Student: The site is a stretch of strand rich in leucine and alanine, with histidines and a loop nearby. How does a binder cover those greasy side chains while also satisfying the polar backbone between them?

Tutor: It needs nonpolar surface and hydrogen-bonding groups, each at the right distance. The structures and outcomes we discuss are all computed rather than measured, with each change judged by how a model rates the predicted interface.

Student: The target is a DUF4176 domain-containing protein from Eubacteriales, possibly just one domain of it: MKLYPIGTIVHLKGIAHPIMIIGFYQVYEEKVYEYVGVPYPTGIVSTNSMMAFRPPLIEALLAKGYEDENAKKLDRAMDRIVSGISAMHKKEAV

The starting binder is a nanobody: EVQLVESGGGLVQAGGSLRLSCVASGITISDRTLAWYRQPPGNERDWVATINTRQEVYADSVKGRFTVSRDNAKNTLYLQMNSLEPEDTATYYCWDAGSNIWGQGTLVTVSS

The two are predicted to dock like this:
Amino acid sequence: MKLYPIGTIVHLKGIAHPIMIIGFYQVYEEKVYEYVGVPYPTGIVSTNSMMAFRPPLIEALLAKGYEDENAKKLDRAMDRIVSGISAMHKKEAV
Amino acid sequence: EVQLVESGGGLVQAGGSLRLSCVASGITISDRTLAWYRQPPGNERDWVATINTRQEVYADSVKGRFTVSRDNAKNTLYLQMNSLEPEDTATYYCWDAGSNIWGQGTLVTVSS
């Protein structure tokens, strides 16, 4: 799954502030969220600025982050990690 | 007071082209994040394209066919629409992110 690079600024449905993507694949309450973001432009200024979200919540792109070969390598690495986690879960199933 | 006024909509045949304009007042567009949205008849408003100080980004449905640009001297945002399809029929709106102000819209109808 191709994800927007870190630094991408989006408008999320129902969220008043723009959100900047800062990370990927957060597990919260046994659910996987493809994105982690913070409010733009304020960033992390208080105790719980970070928000996990999934691609369908994205309403619009305001700016696309920097993307080079390192970002592509990360995408490939994340795909392998996510696939490996899925294989482990199948192996442990009764 | 921020105002955005769209124009350039009309009836065009499939495969044709049209350029929309959005004239701004109350802001200087040169350092703003501005976007085009469209609302097809009976549907929700969909994002089309965004322009900021560094780049233009597009919804997948319009990539390669639509181009967003601006003319700072005229304080005007443009949307060049090429290879139009009947599915592009909608009211097109411009939007200023900083003020959260919308234009009144301009209707584009693409006939088959």

Where do they meet?

Tutor: Numbering runs sequentially along each chain, without an antibody scheme. The site includes the target's strand residues H11 and E59 through A63, and its loop residues A16, H17, P18 and K64. At the start, the binder's T33, W47, V57 and W95 lie against the strand, while its T50, N52 and Q55 hydrogen-bond to target backbone.

Student: The first trial is V57T, in CDR2, where the valine rests against the target's L61. What happens?

Tutor: It comes out far behind the starting design in the prediction, with no reliable placement on the target. Threonine has nearly valine's shape but swaps a methyl for a hydroxyl, which probably makes a poor neighbor for leucine.

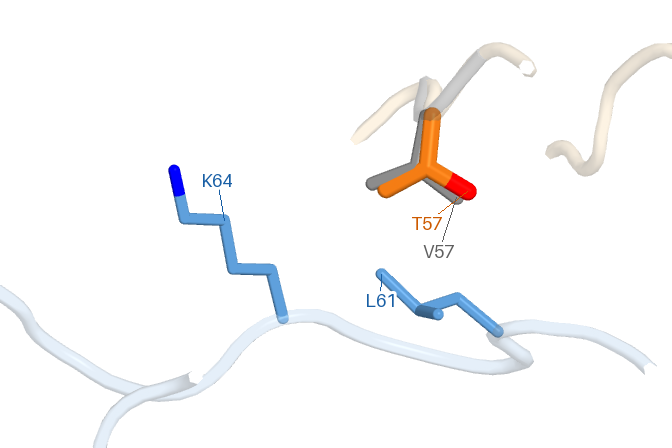
V57T overlaid on the earlier pose near the target's L61 and K64, with the old side chain gray, the new one orange and target residues blue. Only one of the repeated predictions is pictured each time, with dashes for its possible hydrogen bonds; the discussion ignores those that don't recur across predictions.

Student: What about T50S? This CDR2 threonine hydrogen-bonds to the backbone of the target's L61 and touches L62.

Tutor: Predicted binding is stronger, and this becomes the current lead. Serine keeps both interactions, so the contacts don't explain the gain. Perhaps the hydroxyl settles more easily without the neighboring methyl.

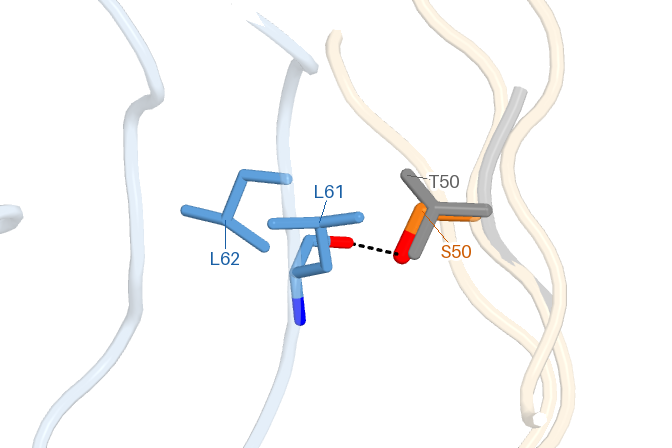
T50S beside the target's L61 and L62.

Student: In CDR1, T33 also touches the target's L62. How does T33M fare?

Tutor: It falls far behind the current lead, and the model cannot settle on a binding arrangement. Methionine suits leucine chemically, but it may be too long for the space here.

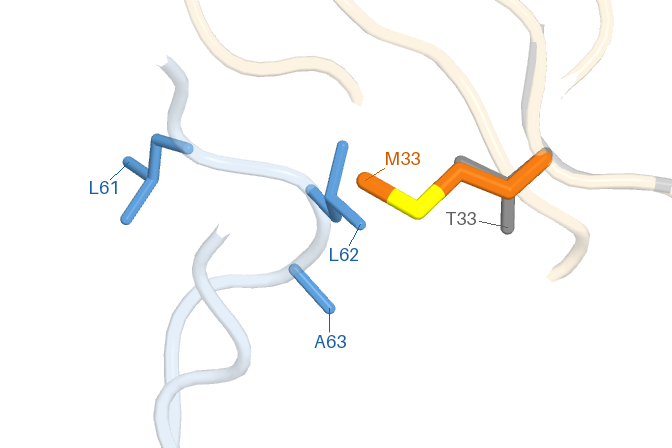
T33M superimposed on the earlier pose, with the target's L61, L62 and A63.

Student: Q55, in CDR2, lies against the target's A63 and K64 and hydrogen-bonds to the K64 backbone. What does Q55F do?

Tutor: Predicted binding is much weaker, and no convincing complex emerges. Phenylalanine's ring is rigid and cannot replace the amide's hydrogen bonding, and either difference could matter.

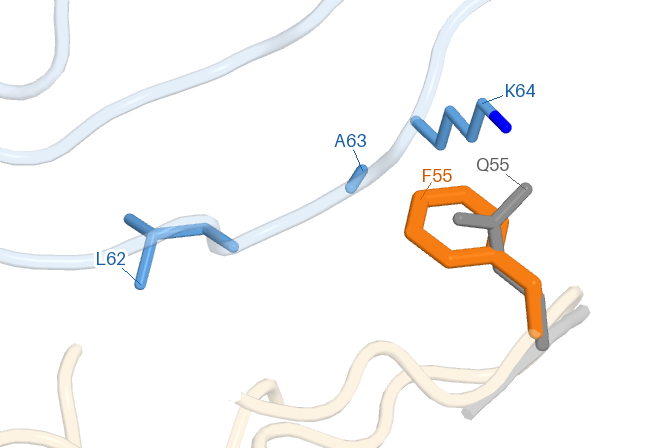
Q55F placed in the earlier pose beside the target's L62, A63 and K64.

Student: N52, also in CDR2, hydrogen-bonds to the backbone of the target's L62. And N52D?

Tutor: That lands far behind in the prediction, with the binder's position uncertain. Aspartate is about the same size, but it is charged and its side chain cannot donate a hydrogen bond. If asparagine donates to a backbone carbonyl, the change would leave two acceptors facing each other.

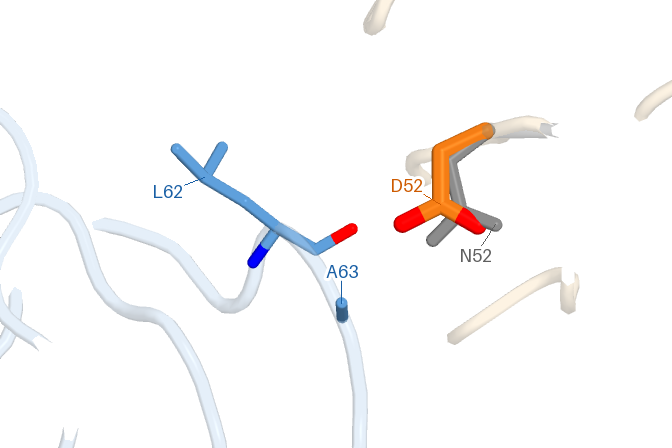
N52D overlaid on the earlier pose near the target's L62 and A63.

Student: Now V57L, at the valine that touches the target's L61?

Tutor: It comes out far ahead in the prediction, so the current lead becomes T50S/V57L. Leucine touches the target's L61, L62 and A63. Elsewhere, the binder's framework Y37 gains a hydrogen bond to the target's H11 and contact with E59 and A60, while the binder's Q55 loses A63. The longer nonpolar side chain probably covers the strand better and lets the nanobody seat itself a little differently.

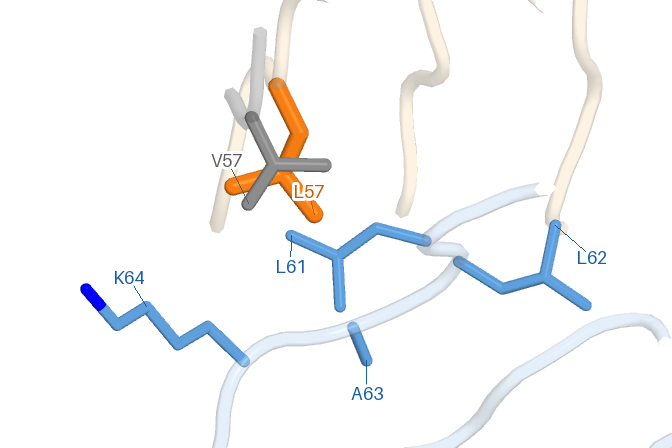
V57L with the target's L61, L62, A63 and K64.

Student: In this lead, S50 hydrogen-bonds to the target's L61 backbone. What comes of S50D?

Tutor: Predicted binding is much weaker, and the model finds no dependable fit. A carboxylate is costly to pull out of water, and the leucines here likely offer little in return.

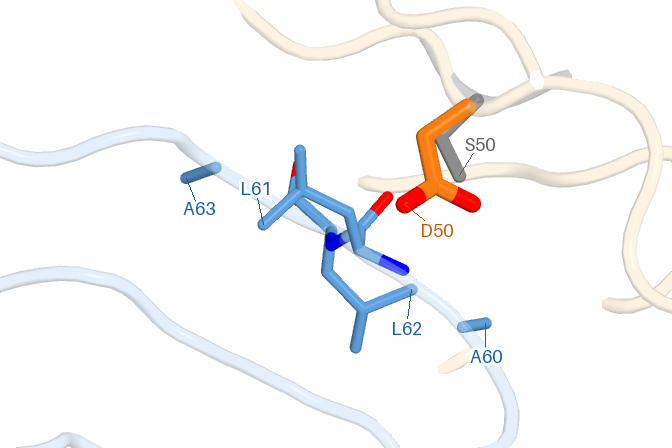
S50D superimposed on the earlier pose, along the target's A60 through A63.

Student: And S50G, at that same hydrogen-bonding serine?

Tutor: It too trails the current lead by a wide margin, without a well-defined complex. Glycine removes the hydroxyl and makes the chain more flexible. Being small is evidently not enough, which suggests that the hydroxyl matters.

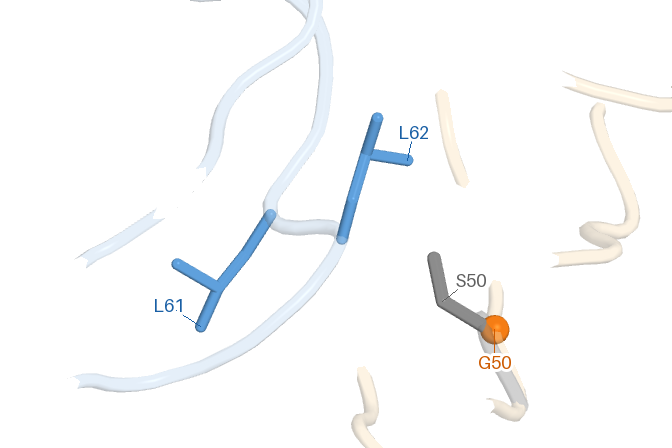
S50G placed in the earlier pose beside the target's L61 and L62.

Student: The binder's L57 spans the target's L61, L62 and A63. How does L57T compare?

Tutor: It comes out far behind in the prediction. Threonine touches L61 and even hydrogen-bonds to its backbone, but it gives up L62 and A63, and the binder's Y37 loses the target's A60. The new bond apparently cannot make up for the lost nonpolar coverage.

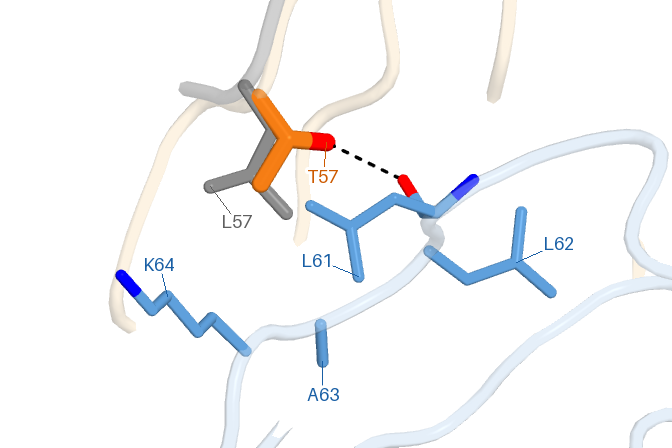
L57T alongside the target's L61 through K64.

Student: With leucine at 57, the binder's Q55 touches only the target's K64, still bonding to its backbone. What does Q55F do in this setting?

Tutor: Predicted binding is again much weaker, and the docking is unresolved. The same result in both backgrounds points to a need for the flexible, polar glutamine at this end of the strand.

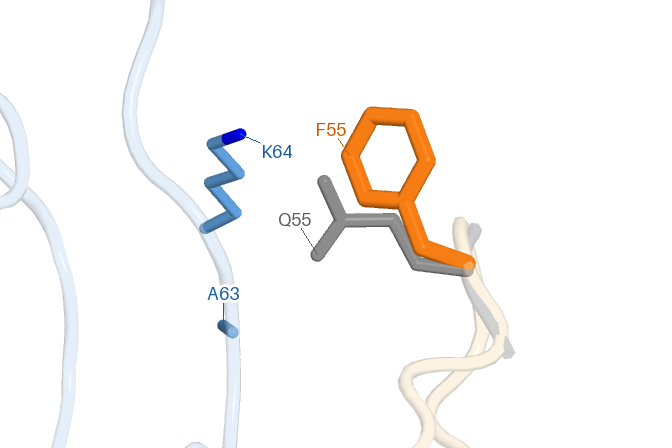
Q55F overlaid on the earlier pose near the target's A63 and K64.

Student: What if N52Y replaces the asparagine that bonds to the target's L62 backbone?

Tutor: The variant drops far behind, with no trustworthy placement. Tyrosine can donate a hydrogen bond, but its hydroxyl sits beyond a bulky ring, probably too far out to serve the same backbone group.

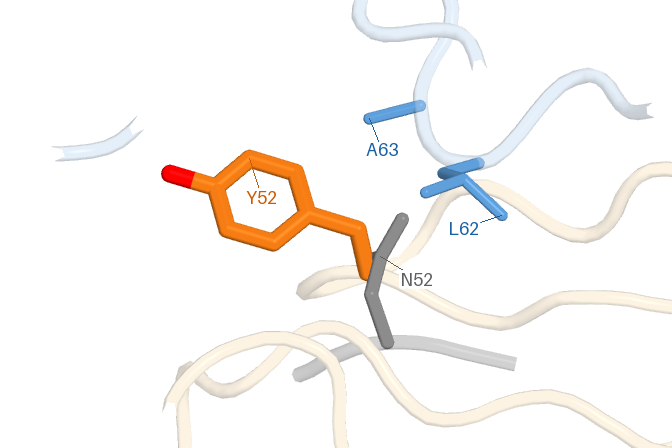
N52Y beside the target's L62 and A63.

Student: And N52P, at that same contact with the L62 backbone?

Tutor: Predicted binding is far weaker, and the model is unsure where the binder sits. Proline has no polar side-chain group, and its ring may also distort CDR2.

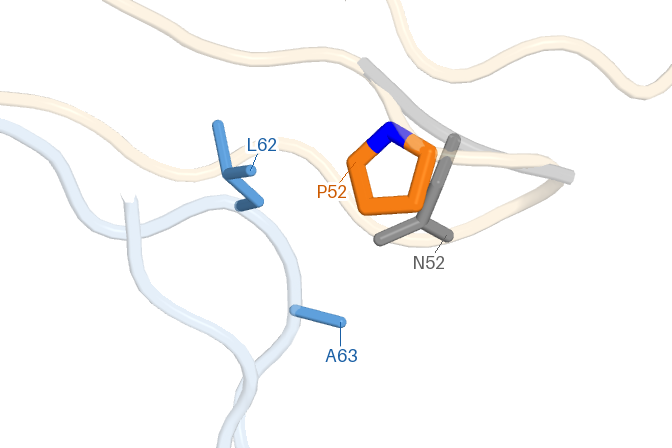
N52P superimposed on the earlier pose, with the target's L62 and A63.

Student: N52 made that backbone bond both before and after V57L. How does N52D fare now that the leucine is present?

Tutor: It comes out far behind the current lead, again lacking a settled arrangement. Better coverage at 57 does not seem to offset the loss of the amide.

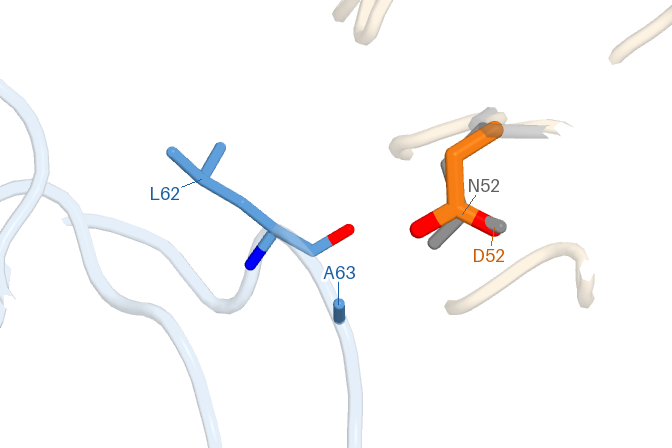
N52D placed in the earlier pose beside the target's L62 and A63.

Student: Over in CDR3, N100 touches the target's loop residue A16. What about N100L?

Tutor: It comes out ahead in the prediction, making T50S/V57L/N100L the current lead. Leucine touches both A16 and H17 of the target. The binder's framework W102 also gains contact with the target's H11, while the binder's L57 loses L62. The asparagine showed no hydrogen bond to the target, so a similarly sized nonpolar group plausibly suits the alanine and histidine better.

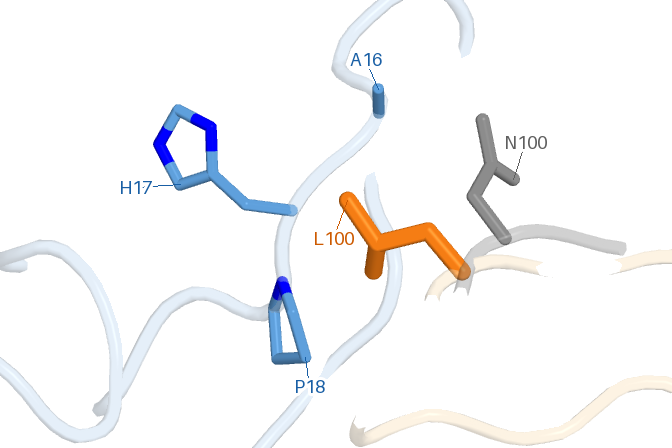
N100L with the target's A16, H17 and P18.

Student: W95, also in CDR3, lies against the target's H11 and L62. What does W95H do?

Tutor: Predicted binding is much weaker. The histidine makes no consistent contact with the target. The binder's A97 picks up the target's L62, but its L100 loses H17 and its W102 loses H11. Tryptophan's broad ring probably bridges a gap that the smaller, more polar ring cannot, and may help position its neighbors.

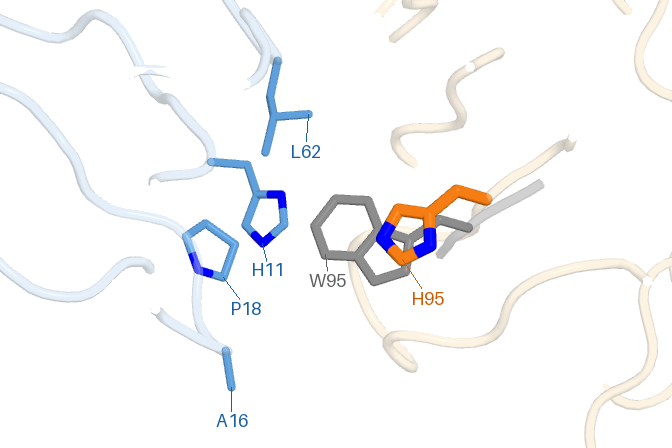
W95H among the target's H11, A16, P18 and L62.

Student: In the current lead, S50 bonds to the target's L61 backbone and touches L62. How does S50D turn out here?

Tutor: It falls far behind in the prediction. The binder adopts a different pose, with aspartate hydrogen-bonding to the target's Y4 and touching L61. That fits the idea that a carboxylate is poorly tolerated where the serine sat.

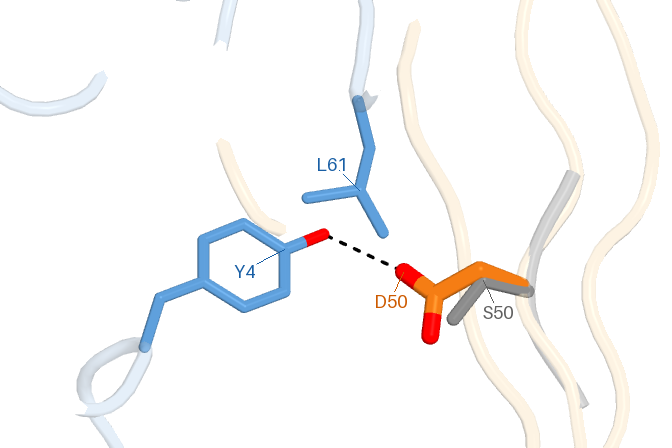
S50D near the target's Y4 and L61, with the old binder overlaid on the new pose.

Student: And N52D with L100 in place, where the asparagine still bonds to the target's L62 backbone?

Tutor: Once more, predicted binding is far weaker and no clear complex forms. Aspartate loses in every background tried, so the cause is likely local to this position.

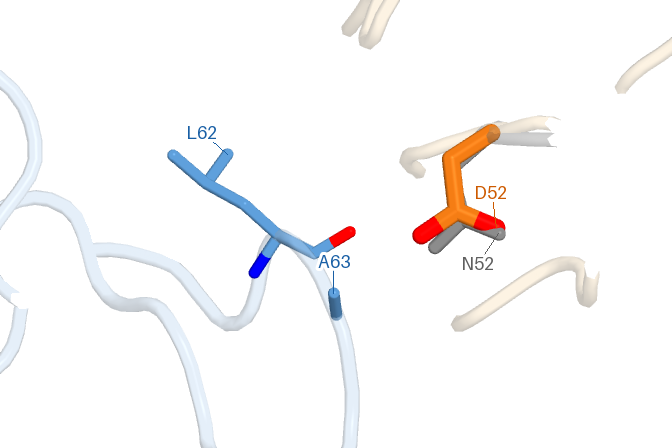
N52D overlaid on the earlier pose, with the target's L62 and A63.

Student: What about N52M, putting an uncharged, flexible side chain at that backbone contact?

Tutor: It comes out far behind too, with its placement in doubt. Charge therefore cannot be the whole explanation. What aspartate, tyrosine, proline and methionine all lack is a short amide, and that is probably what this spot requires.

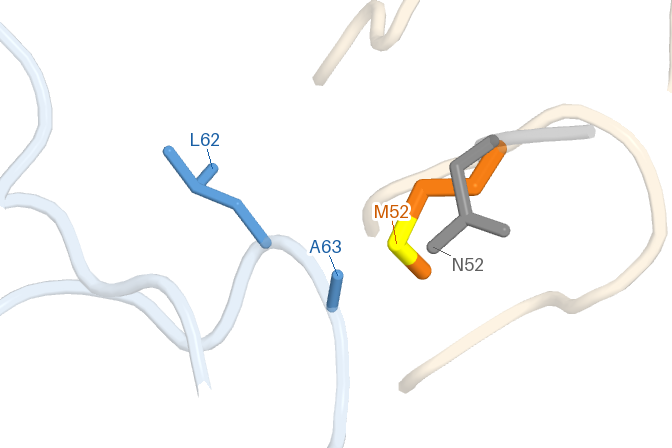
N52M superimposed on the earlier pose near the target's L62 and A63.

Student: The binder's L100 touches the target's A16 and H17. How does L100V compare?

Tutor: Predicted binding is weaker, though the drop is not a large one. Valine keeps H17 but loses A16. It is nonpolar like leucine, but seems too short to cover both.

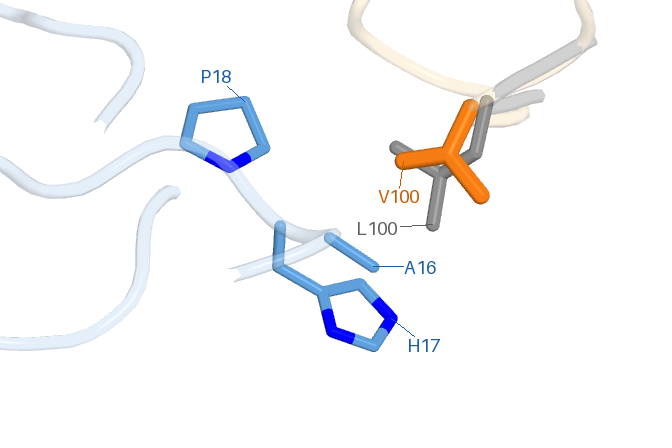
L100V beside the target's A16, H17 and P18.

Student: Which design is best overall?

Tutor: T50S/V57L/N100L, which comes out far ahead of the start in the prediction and has a confidently modelled interface. Its sequence is: EVQLVESGGGLVQAGGSLRLSCVASGITISDRTLAWYRQPPGNERDWVASINTRQELYADSVKGRFTVSRDNAKNTLYLQMNSLEPEDTATYYCWDAGSLIWGQGTLVTVSS

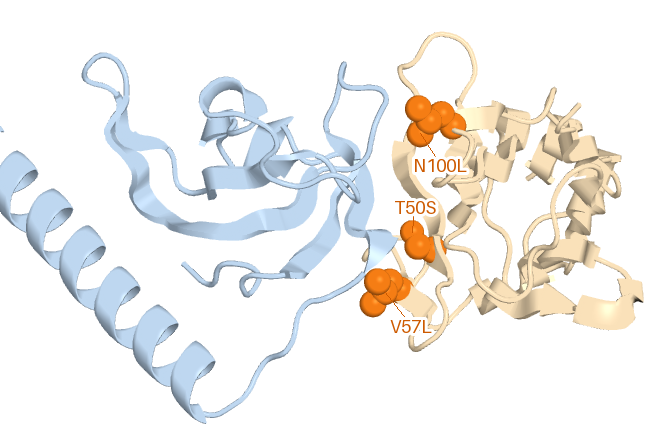
The whole final complex, with the target pale blue, the binder pale orange and the side chains that differ from the start as orange spheres.

Student: So what does this target want from a binder?

Tutor: The predictions favor compact or flexible polar groups along its backbone, with nonpolar groups covering the side chains around them. The binder's S50, N52 and Q55 hydrogen-bond to the backbone of the target's L61, L62 and K64, respectively. That means a small hydroxyl at 50, a short amide at 52 and a longer amide at 55.

For coverage, they favor leucine at binder position 57, against the target's L61 and A63, and at 100, against A16 and H17. Tryptophan at 95 spans the target's H11 and L62, and threonine is preferred to methionine at 33, beside L62.

The binder's framework contributes as well, although no trial changes it. Y37 hydrogen-bonds to the target's H11 and touches E59 and A60, R45 forms a salt bridge with E59, W47 covers A60 and L61, and W102 meets H11.

The predictions argue against aspartate at 50 or 52, glycine at 50, and trading the amides at 52 and 55 for rings or greasy groups. They also disfavor shorter or more polar side chains at 57, 95 and 100, where reach appears to matter along with chemistry.